The target, a cell entry (Mce) related family protein from Streptomycetaceae: MNANPFNLRVIEEFRANGGAVGGEFAGTPLLLLTTRGARSGELRTTPLVYLPDADGRPHVFALNGGAPVAPAWYHNLRAHPESLRVELGGDAFPARAVEVTDPAEYEELWRRQTAAEPKFAAFRERAGRAIPVVRLERRG

The starting design, a minibinder of 71 residues: MSEKKEKIFEALMKLEAKKLGMTVKDLIETGFDAVNENNEFGKQIKEAKEKEDYSDEEFEKLMKELEELLK

The two are predicted to dock like this:
């Protein structure tokens, strides 16, 4: 729902401008991920930075700001994998989640994300846990 | 959510970012989740949600306190 007014403003701007969010987010690759709450069943939409692979498929990192616990969207995604939607650019589509488990692929994605945004290395270290990397694919 | 609750949530988010040495942008783009009630930030968010309403006096006192911490 709308417990975080900063997220709500980002979501509104994202949708109004074909996926572009200005100000401090200018040039930041963002998507919106909608998940079904693991306990509530309610839909929740979360803005996230993403990393595309060579085929343009986006990857997201379950960092939770570097917290020692995974974010709710990751738990929701695992509880209700059939209820995922992604908004990316001006496009919106149902998605399926593929957790990246191959060690070489996992570390290459981390290398690329850290090269793009070096702060991610510090967030990863602060979390003190293995951080899931999730590829979001069009369903169908 | 009321306008008072929104302002309280915004101040709490800024304070959490400051405590972590992060920006609000960093929290948003990494999907930081305020619904986790196991830390101090989550407790403060829960308390604000559960309160039915804030009187003008309660709101002004709380906002002064939060704004001082943000300086």
């Amino acid at each position: 729902m709308n417990a975080n007014p900063f997220n709500l403003r980002v979501i509104e701007e994202f949708r109004a401008n074909g996926g572009a969010v200005g100000g401090e987010f200018a040039g930041t690759p963002l998507l919106l991920l909608t998940t079904r709450g693991a306990r509530s069943g309610e839909l929740r939409t979360t803005p996230l930075v993403y990393l595309p692979d060579a085929d343009g498929r986006p990857h997201v990192f379950a960092l939770n700001g570097g917290a020692p616990v995974a974010p709710a969207w990751y738990h929701n995604l695992r509880a209700h994998p059939e209820s995922l939607r992604v908004e990316l650019g001006g496009d919106a589509f149902p998605a399926r989640a593929v957790e990246v488990t191959d060690p070489a692929e996992y570390e290459e994605l981390w290398r690329r994300q850290t090269a793009a945004e070096p702060k991610f290395a510090a967030f990863r270290e602060r979390a003190g846990r293995a951080i899931p990397v999730v590829r979001l694919e069009r369903r169908g | 959510m009321s306008e008072k609750k929104e302002k309280i949530f915004e101040a709490l988010m800024k304070l959490e970012a400051k405590k972590l040495g992060m920006t609000v942008k960093d929290l948003i783009e990494t999907g930081f989740d305020a619904v986790n009630e196991n830390n101090e930030f989550g407790k403060q968010i829960k308390e604000a949600k559960e309160k039915e309403d804030y009187s003008d006096e309660e709101f002004e006192k709380l906002m002064k306190e939060l704004e001082e911490l943000l300086k």

The site had an aromatic patch on either side. On one side, target F6 met M13 and K14 of the binder's first helix and V24 and I28 of its second, while binder E10 formed a salt bridge with target R9. On the other, target F123 met binder M22, D26 and T30. Between them, binder E29, T30 and D33 hydrogen-bonded to target V49, N64, G65 and A72, largely through backbone atoms. All structures and effects on binding described here were computed, not measured. Each variant was built on the best design so far, called the template, and compared with it.

Grafting A48L onto the starting design greatly improved its predicted grip on the target. Position 48 lay in the binder's third helix, where neither alanine nor leucine made steady contact with the target. Elsewhere, binder F9 lost its packing against target A3, and binder I28 against target V10, so the contacts did not explain the gain. The larger hydrophobic side chain may have steadied the binder's own fold. This variant became the template.

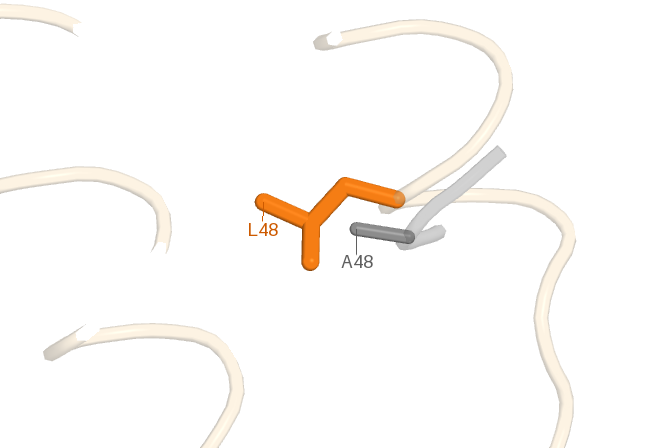
A48L, with the old side chain gray and the new one orange; target residues, blue in the close-ups, were too distant to be drawn here. Dashes in these pictures mark polar contacts in a single prediction; a bond that most other predictions lack is treated as absent in the text.

The set V24L+E29D+D33P fell far short of the template in predicted binding and was discarded. It could not be placed reliably on the target. In the template, binder V24 had rested against target F6, E29 had paired its backbone with target V49, and D33 had hydrogen-bonded to target N64 and A72. Proline lacks both a backbone NH and a polar side chain, making it a plausible culprit, but the substitutions were not separated.

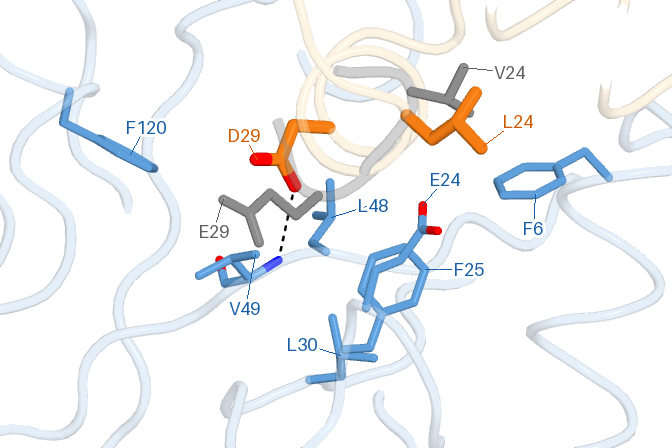
E29D and V24L, with target residues including F6, F25, V49 and F120.

M13I had essentially no effect on predicted binding, and the template was kept. In the first helix, isoleucine preserved the methionine's contact with target F6 and also reached target N4. Binder I28 regained target V10, and binder V35 met target A72. Either hydrophobic side chain apparently served beside the aromatic ring, and the extra contacts brought no clear advantage.

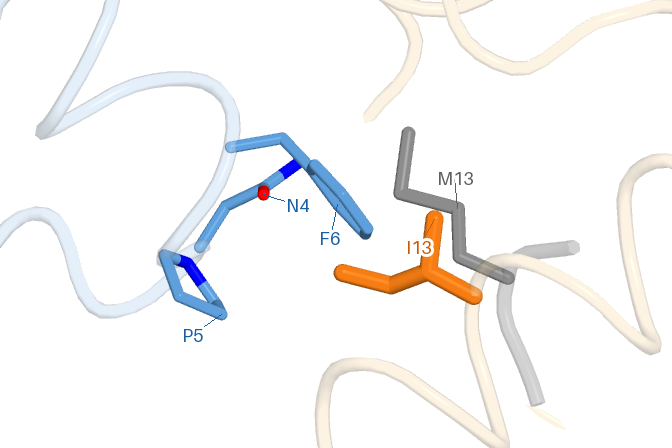
M13I beside target N4, P5 and F6.

What E29F did was sharply reduce predicted binding, and it was dropped. The glutamate, in the second helix, had sat near the like charge of target E117. Phenylalanine removed that charge, kept the backbone hydrogen bond to target V49 and packed against target F25, T28 and V49, all seemingly favorable. However, binder K25 lost its salt bridge to target E117 and bonded to the backbone of target E24 instead. The ring may have been accommodated at its neighbors' expense.

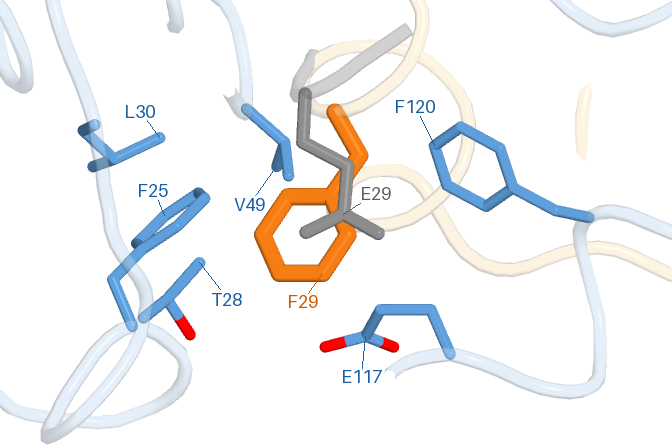
E29F among target F25, T28, L30, V49, E117 and F120.

Introducing K49E into the template left its modelled grip about the same. The lysine, in the third helix, had only grazed target N2, and the glutamate found no steady partner. Charge reversal at so peripheral a position seemed to matter little, and the template stayed as it was.

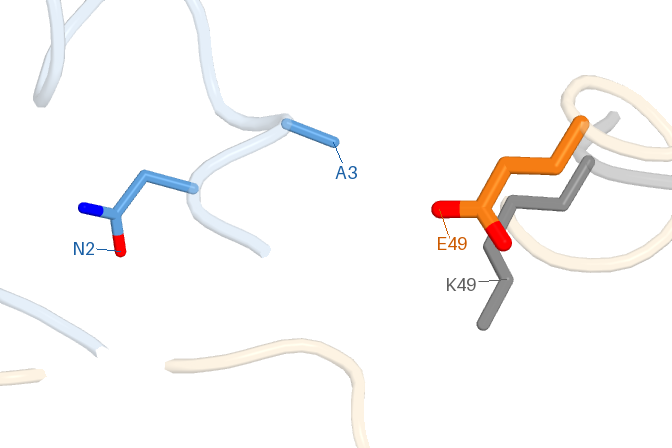
K49E near target N2 and A3.

The combination M13I+M22W+K49E outperformed the template in predicted binding. In the loop between the first two helices, binder M22 had lain against target G65, F123 and R126. Tryptophan kept the packing with F123 and R126, added target A122 and hydrogen-bonded to the backbone of G65, a role suited to a broad ring bearing an NH donor. Binder I13 stayed on target F6, and E49 touched target M1. The other two substitutions had each been neutral, but M22W had not been made alone, so the gain could be assigned only to the set. All three were carried forward.

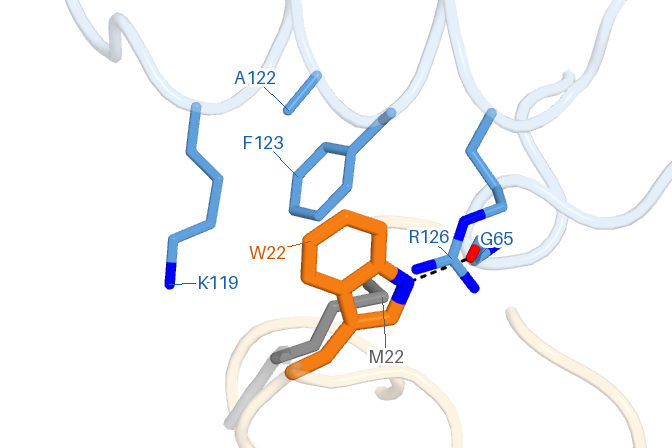
M22W with target G65, K119, A122, F123 and R126.

V35L made no appreciable difference to computed binding and was not retained. The valine, in the loop after the second helix, had no steady target contact, whereas the longer leucine reached target A72. Such a touch at the rim probably buried too little surface to matter.

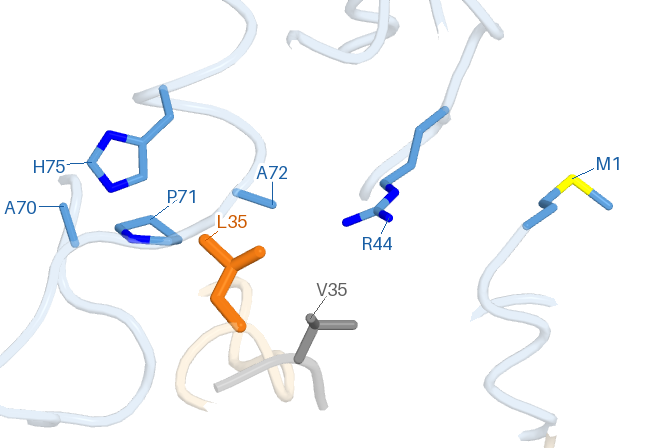
V35L near target residues including A70, P71, A72 and H75.

The effect of T30H was a steep fall in predicted binding, and the template was kept. At the end of the second helix, threonine had packed against target L63 and F123 while hydrogen-bonding to the backbones of target N64 and G65. With histidine, no dependable bound arrangement emerged. The imidazole ring was probably too large for a place where the two main chains approached so closely.

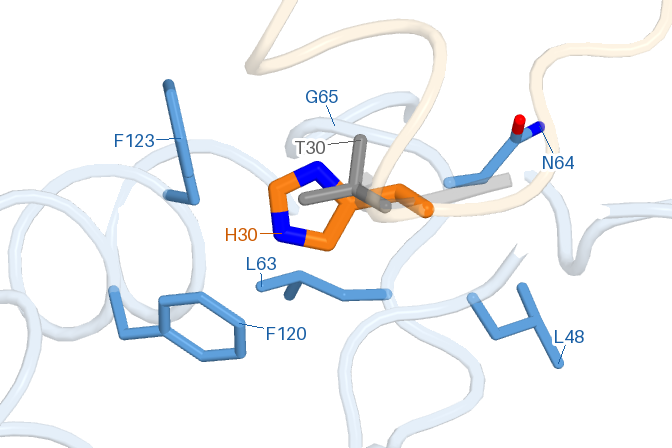
T30H among target L48, L63, N64, G65, F120 and F123.

Adding E40I to the template tightened its predicted hold on the target. Neither residue at this loop position made steady contact across the interface. Binder D33, however, gained packing against target N64 and P71, while binder I28 lost target V10. Replacing a charged side chain with a branched hydrophobic one may have settled the loop carrying D33, an indirect effect that could only be inferred. The variant became the new template.

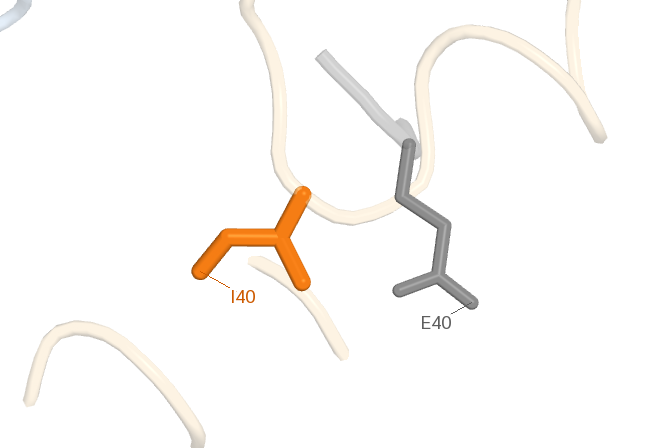
E40I, with the old binder laid onto the new pose and no target residue near enough to be drawn.

Set against this template, I28W+E29I+T30Q was predicted to bind far less well, and it was rejected. No reliable complex was obtained. Binder I28 had fitted among target F6, F25 and P47, while E29 and T30 had paired with the target backbone at V49 and N64. Larger side chains at 28 and 30 could have pushed the second helix away, although no single substitution could be blamed.

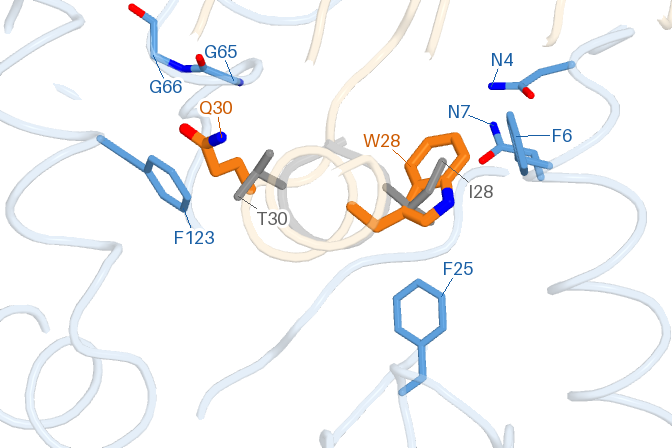
T30Q and I28W, with target residues including F6, F25, G65 and F123.

W22A weakened predicted binding, so tryptophan stayed. Alanine still touched target F123, but gave up the hydrogen bond to target G65 and the packing against target K119, A122 and R126. Binder D26 also lost packing with target K119, and binder F32 with target G65. Gains elsewhere, including a backbone hydrogen bond from binder L20 to target R126, did not compensate. This isolated change supported a contribution from the indole itself.

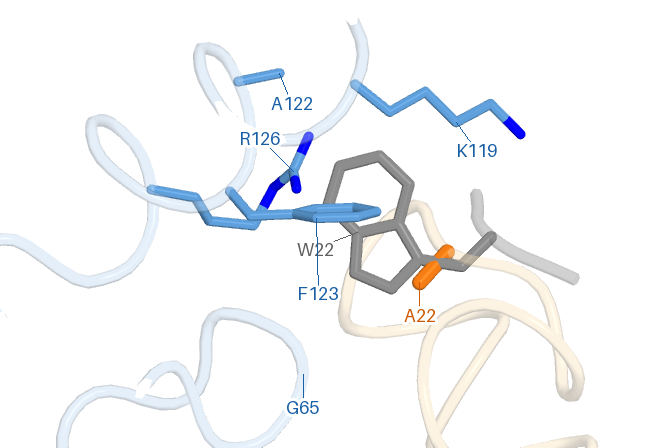
W22A facing target G65, K119, A122, F123 and R126.

What I28Y+T30Q+F32I did was cut predicted binding severely, and it was set aside. Its position on the target was uncertain. The set altered the binder's contact with target F6, F25 and P47, its threonine against target L63, F120 and F123, and its loop phenylalanine over target N64 and G65. Crowding at 28 or 30 was again plausible, but could not be distinguished from loss of the ring at 32.

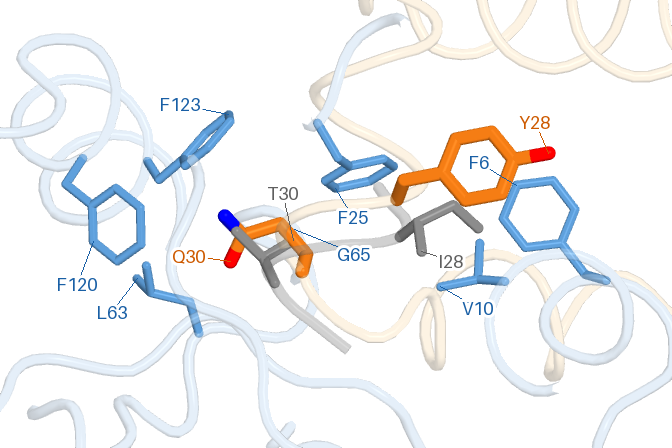
T30Q and I28Y, with target residues including F6, F25, L63 and F123.

Placing E29G in the template loosened its expected grip, and glutamate was retained. The backbone hydrogen bond to target V49 survived, but binder W22 lost its hydrogen bond to target G65 and its contact with target A122, and binder I28 parted from target P47. Glycine may have made the second helix less firm. As with phenylalanine, removing the negative charge near target E117 brought no net benefit.

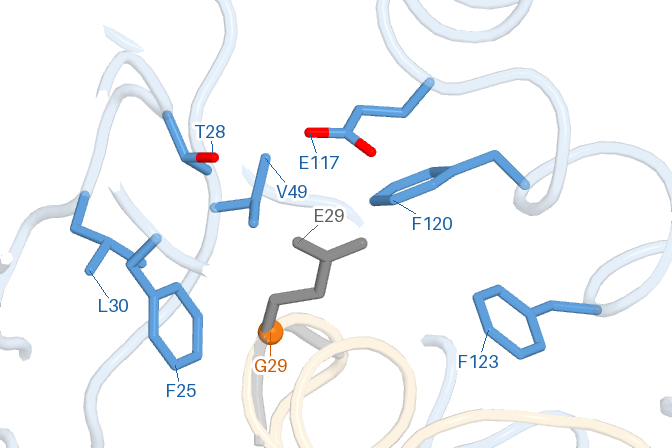
E29G with target residues including F25, V49, E117 and F120.

On its own, I28Y underperformed the template by a wide margin in predicted binding and was not kept. Isoleucine had nestled among target F6, F25 and P47, whereas the tyrosine variant had no trustworthy placement. That hydrophobic recess apparently suited a compact aliphatic group better than a long ring with a polar tip. This substitution would have been enough to account for the result of I28Y+T30Q+F32I, though that did not clear its partners.

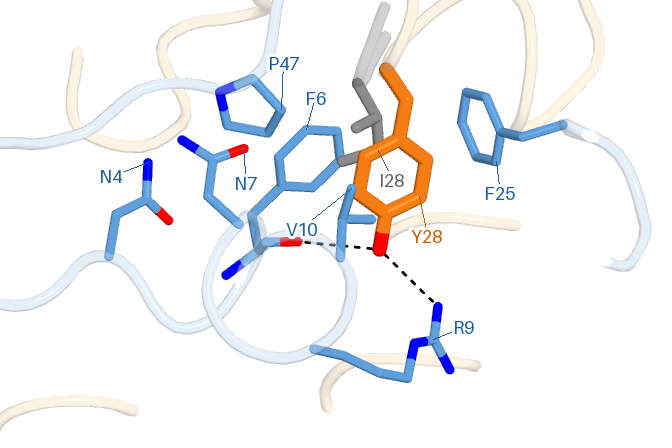
I28Y among target residues including F6, V10, F25 and P47.

W22G greatly weakened modelled binding, leaving the template in place. Glycine merely brushed target F123 and made none of the indole's other contacts. Binder T30 also lost target F123, and binder F32 lost target G65. The decline from tryptophan through alanine to glycine suggested that covering this patch mattered, with added loop flexibility perhaps a further cost.

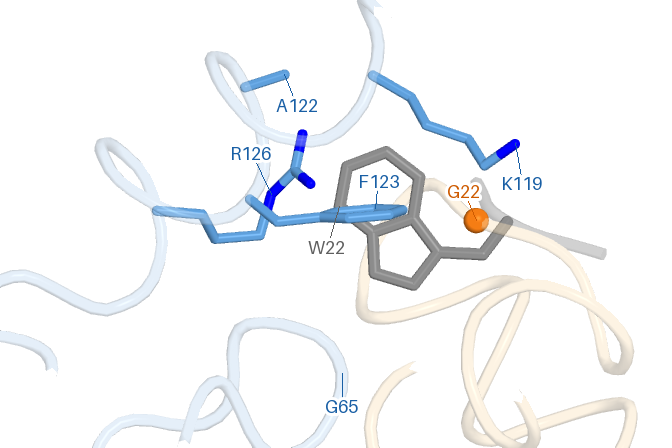
W22G opposite target G65, K119, A122, F123 and R126.

The result of F9V+V24L+F32L was a large drop in predicted binding, and the set was discarded. In the template, binder F9 in the first helix had covered target A3, N4 and P5, V24 had touched target F6, and F32 had lain over target N64 and G65. The variant could not be positioned with confidence. All three side chains remained hydrophobic, so size or shape presumably mattered at one or more of these positions.

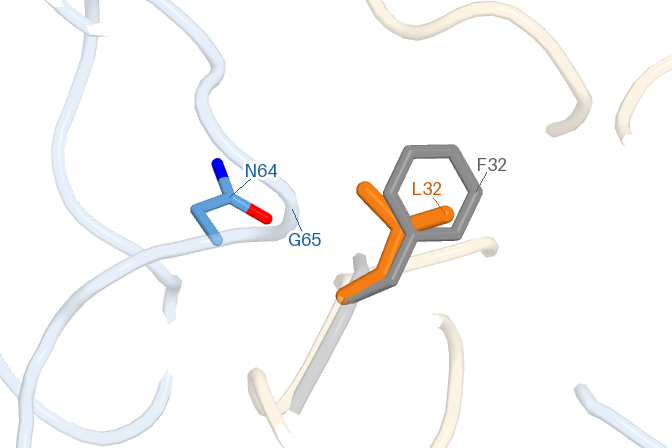
F32L beside target N64 and G65.

Grafting L27G onto the template markedly loosened its computed grip, and leucine was retained. This second-helix residue had only skimmed target G65, and glycine made no steady contact. Yet binder W22 lost its packing against target A122 and R126, and binder I13 lost target N4, despite some gains elsewhere. The leucine probably supported the helix and the neighboring loop, a job for which flexible glycine is poorly suited.

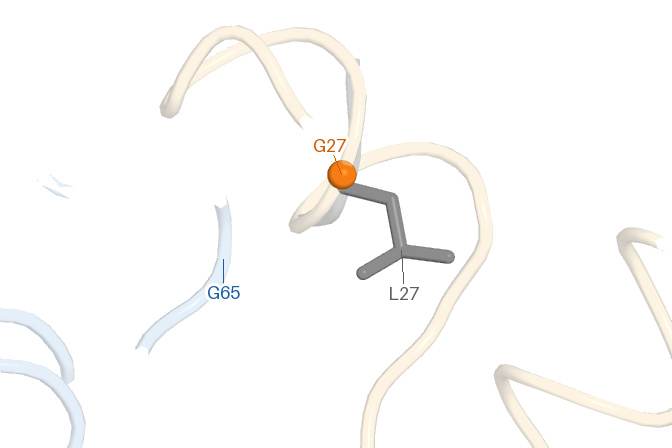
L27G near target G65.

The set I28T+D33M+N36H stood far below the template in predicted binding and was not adopted. It yielded no well-defined complex. Threonine put a hydroxyl where isoleucine had met target F6, F25 and P47, and methionine removed the carboxylate from a residue that had hydrogen-bonded to the backbone of target A72. Binder N36, in the same loop as D33, had made only glancing contact with target N64 and V69. The first two changes offered plausible explanations, but the share of each remained unknown.

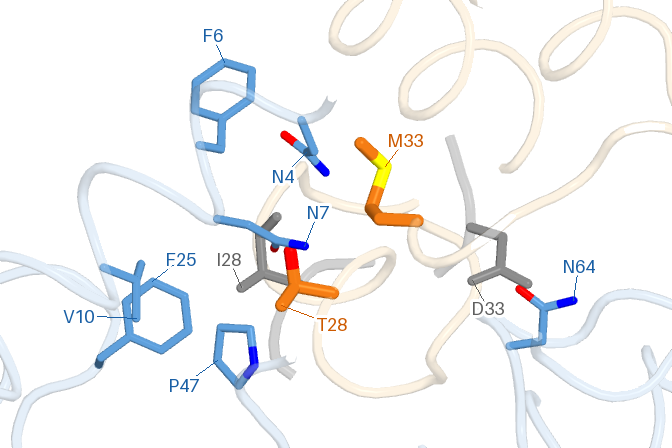
D33M and I28T, with the variant laid onto the earlier design's pose beside target residues including F6, F25, P47 and N64.

E10L weakened predicted binding, and the template was kept. Leucine preserved this first-helix position's packing against target P5 and F6, but could only lie alongside target R9, with which glutamate had formed a salt bridge. Binder I13 also lost target N4, and binder I28 lost target P47. Hydrophobic contact apparently could not replace the charge pair.

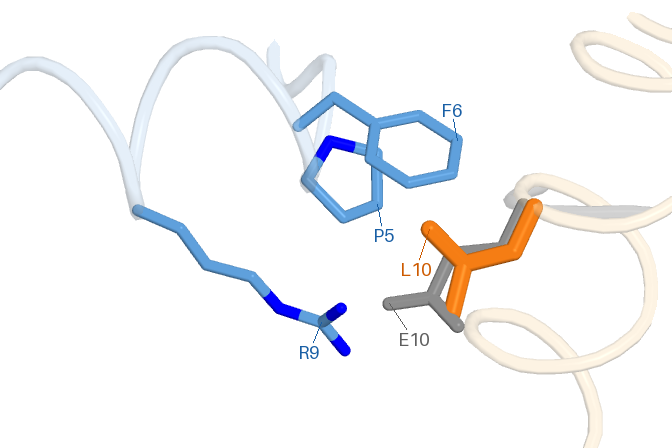
E10L with target P5, F6 and R9.

The best design overall carried M13I+M22W+E40I+A48L+K49E and was predicted to bind far better than the starting design: MSEKKEKIFEALIKLEAKKLGWTVKDLIETGFDAVNENNIFGKQIKELEEKEDYSDEEFEKLMKELEELLK

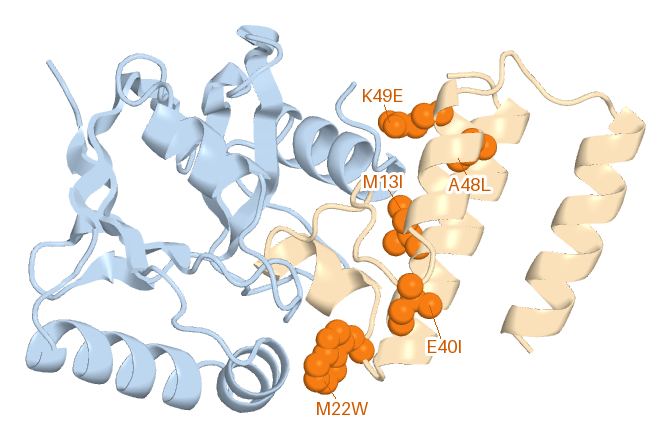
The final complex, with the target pale blue, the binder pale orange and the side chains that differed from the start as orange spheres.

The predictions favored a binder whose second helix and following loop lay close against the target backbone. They favored a compact hydrophobic isoleucine at binder position 28, among target F6, F25 and P47, and a small threonine at 30, beside target N64 and G65. Glutamate at 29 was preferred to phenylalanine or glycine despite the nearby target E117. On the flanks, they favored a broad, hydrogen-bonding tryptophan at 22 against target F123 and R126, an acidic residue at 10 opposite target R9, and either methionine or isoleucine at 13 against target F6. Binder F9, V24, F32 and D33 also formed part of the interface, but were changed only in combinations, so their individual requirements stayed uncertain.

Away from the interface, leucine at binder position 48 and isoleucine at 40 improved predicted binding, perhaps by supporting the fold, whereas extra contacts at the rim did little. The changes to avoid, by these predictions, were bulky rings at binder positions 28 to 30, glycine at 22, 27 or 29, any drastic trimming of the tryptophan, and loss of the salt bridge to target R9.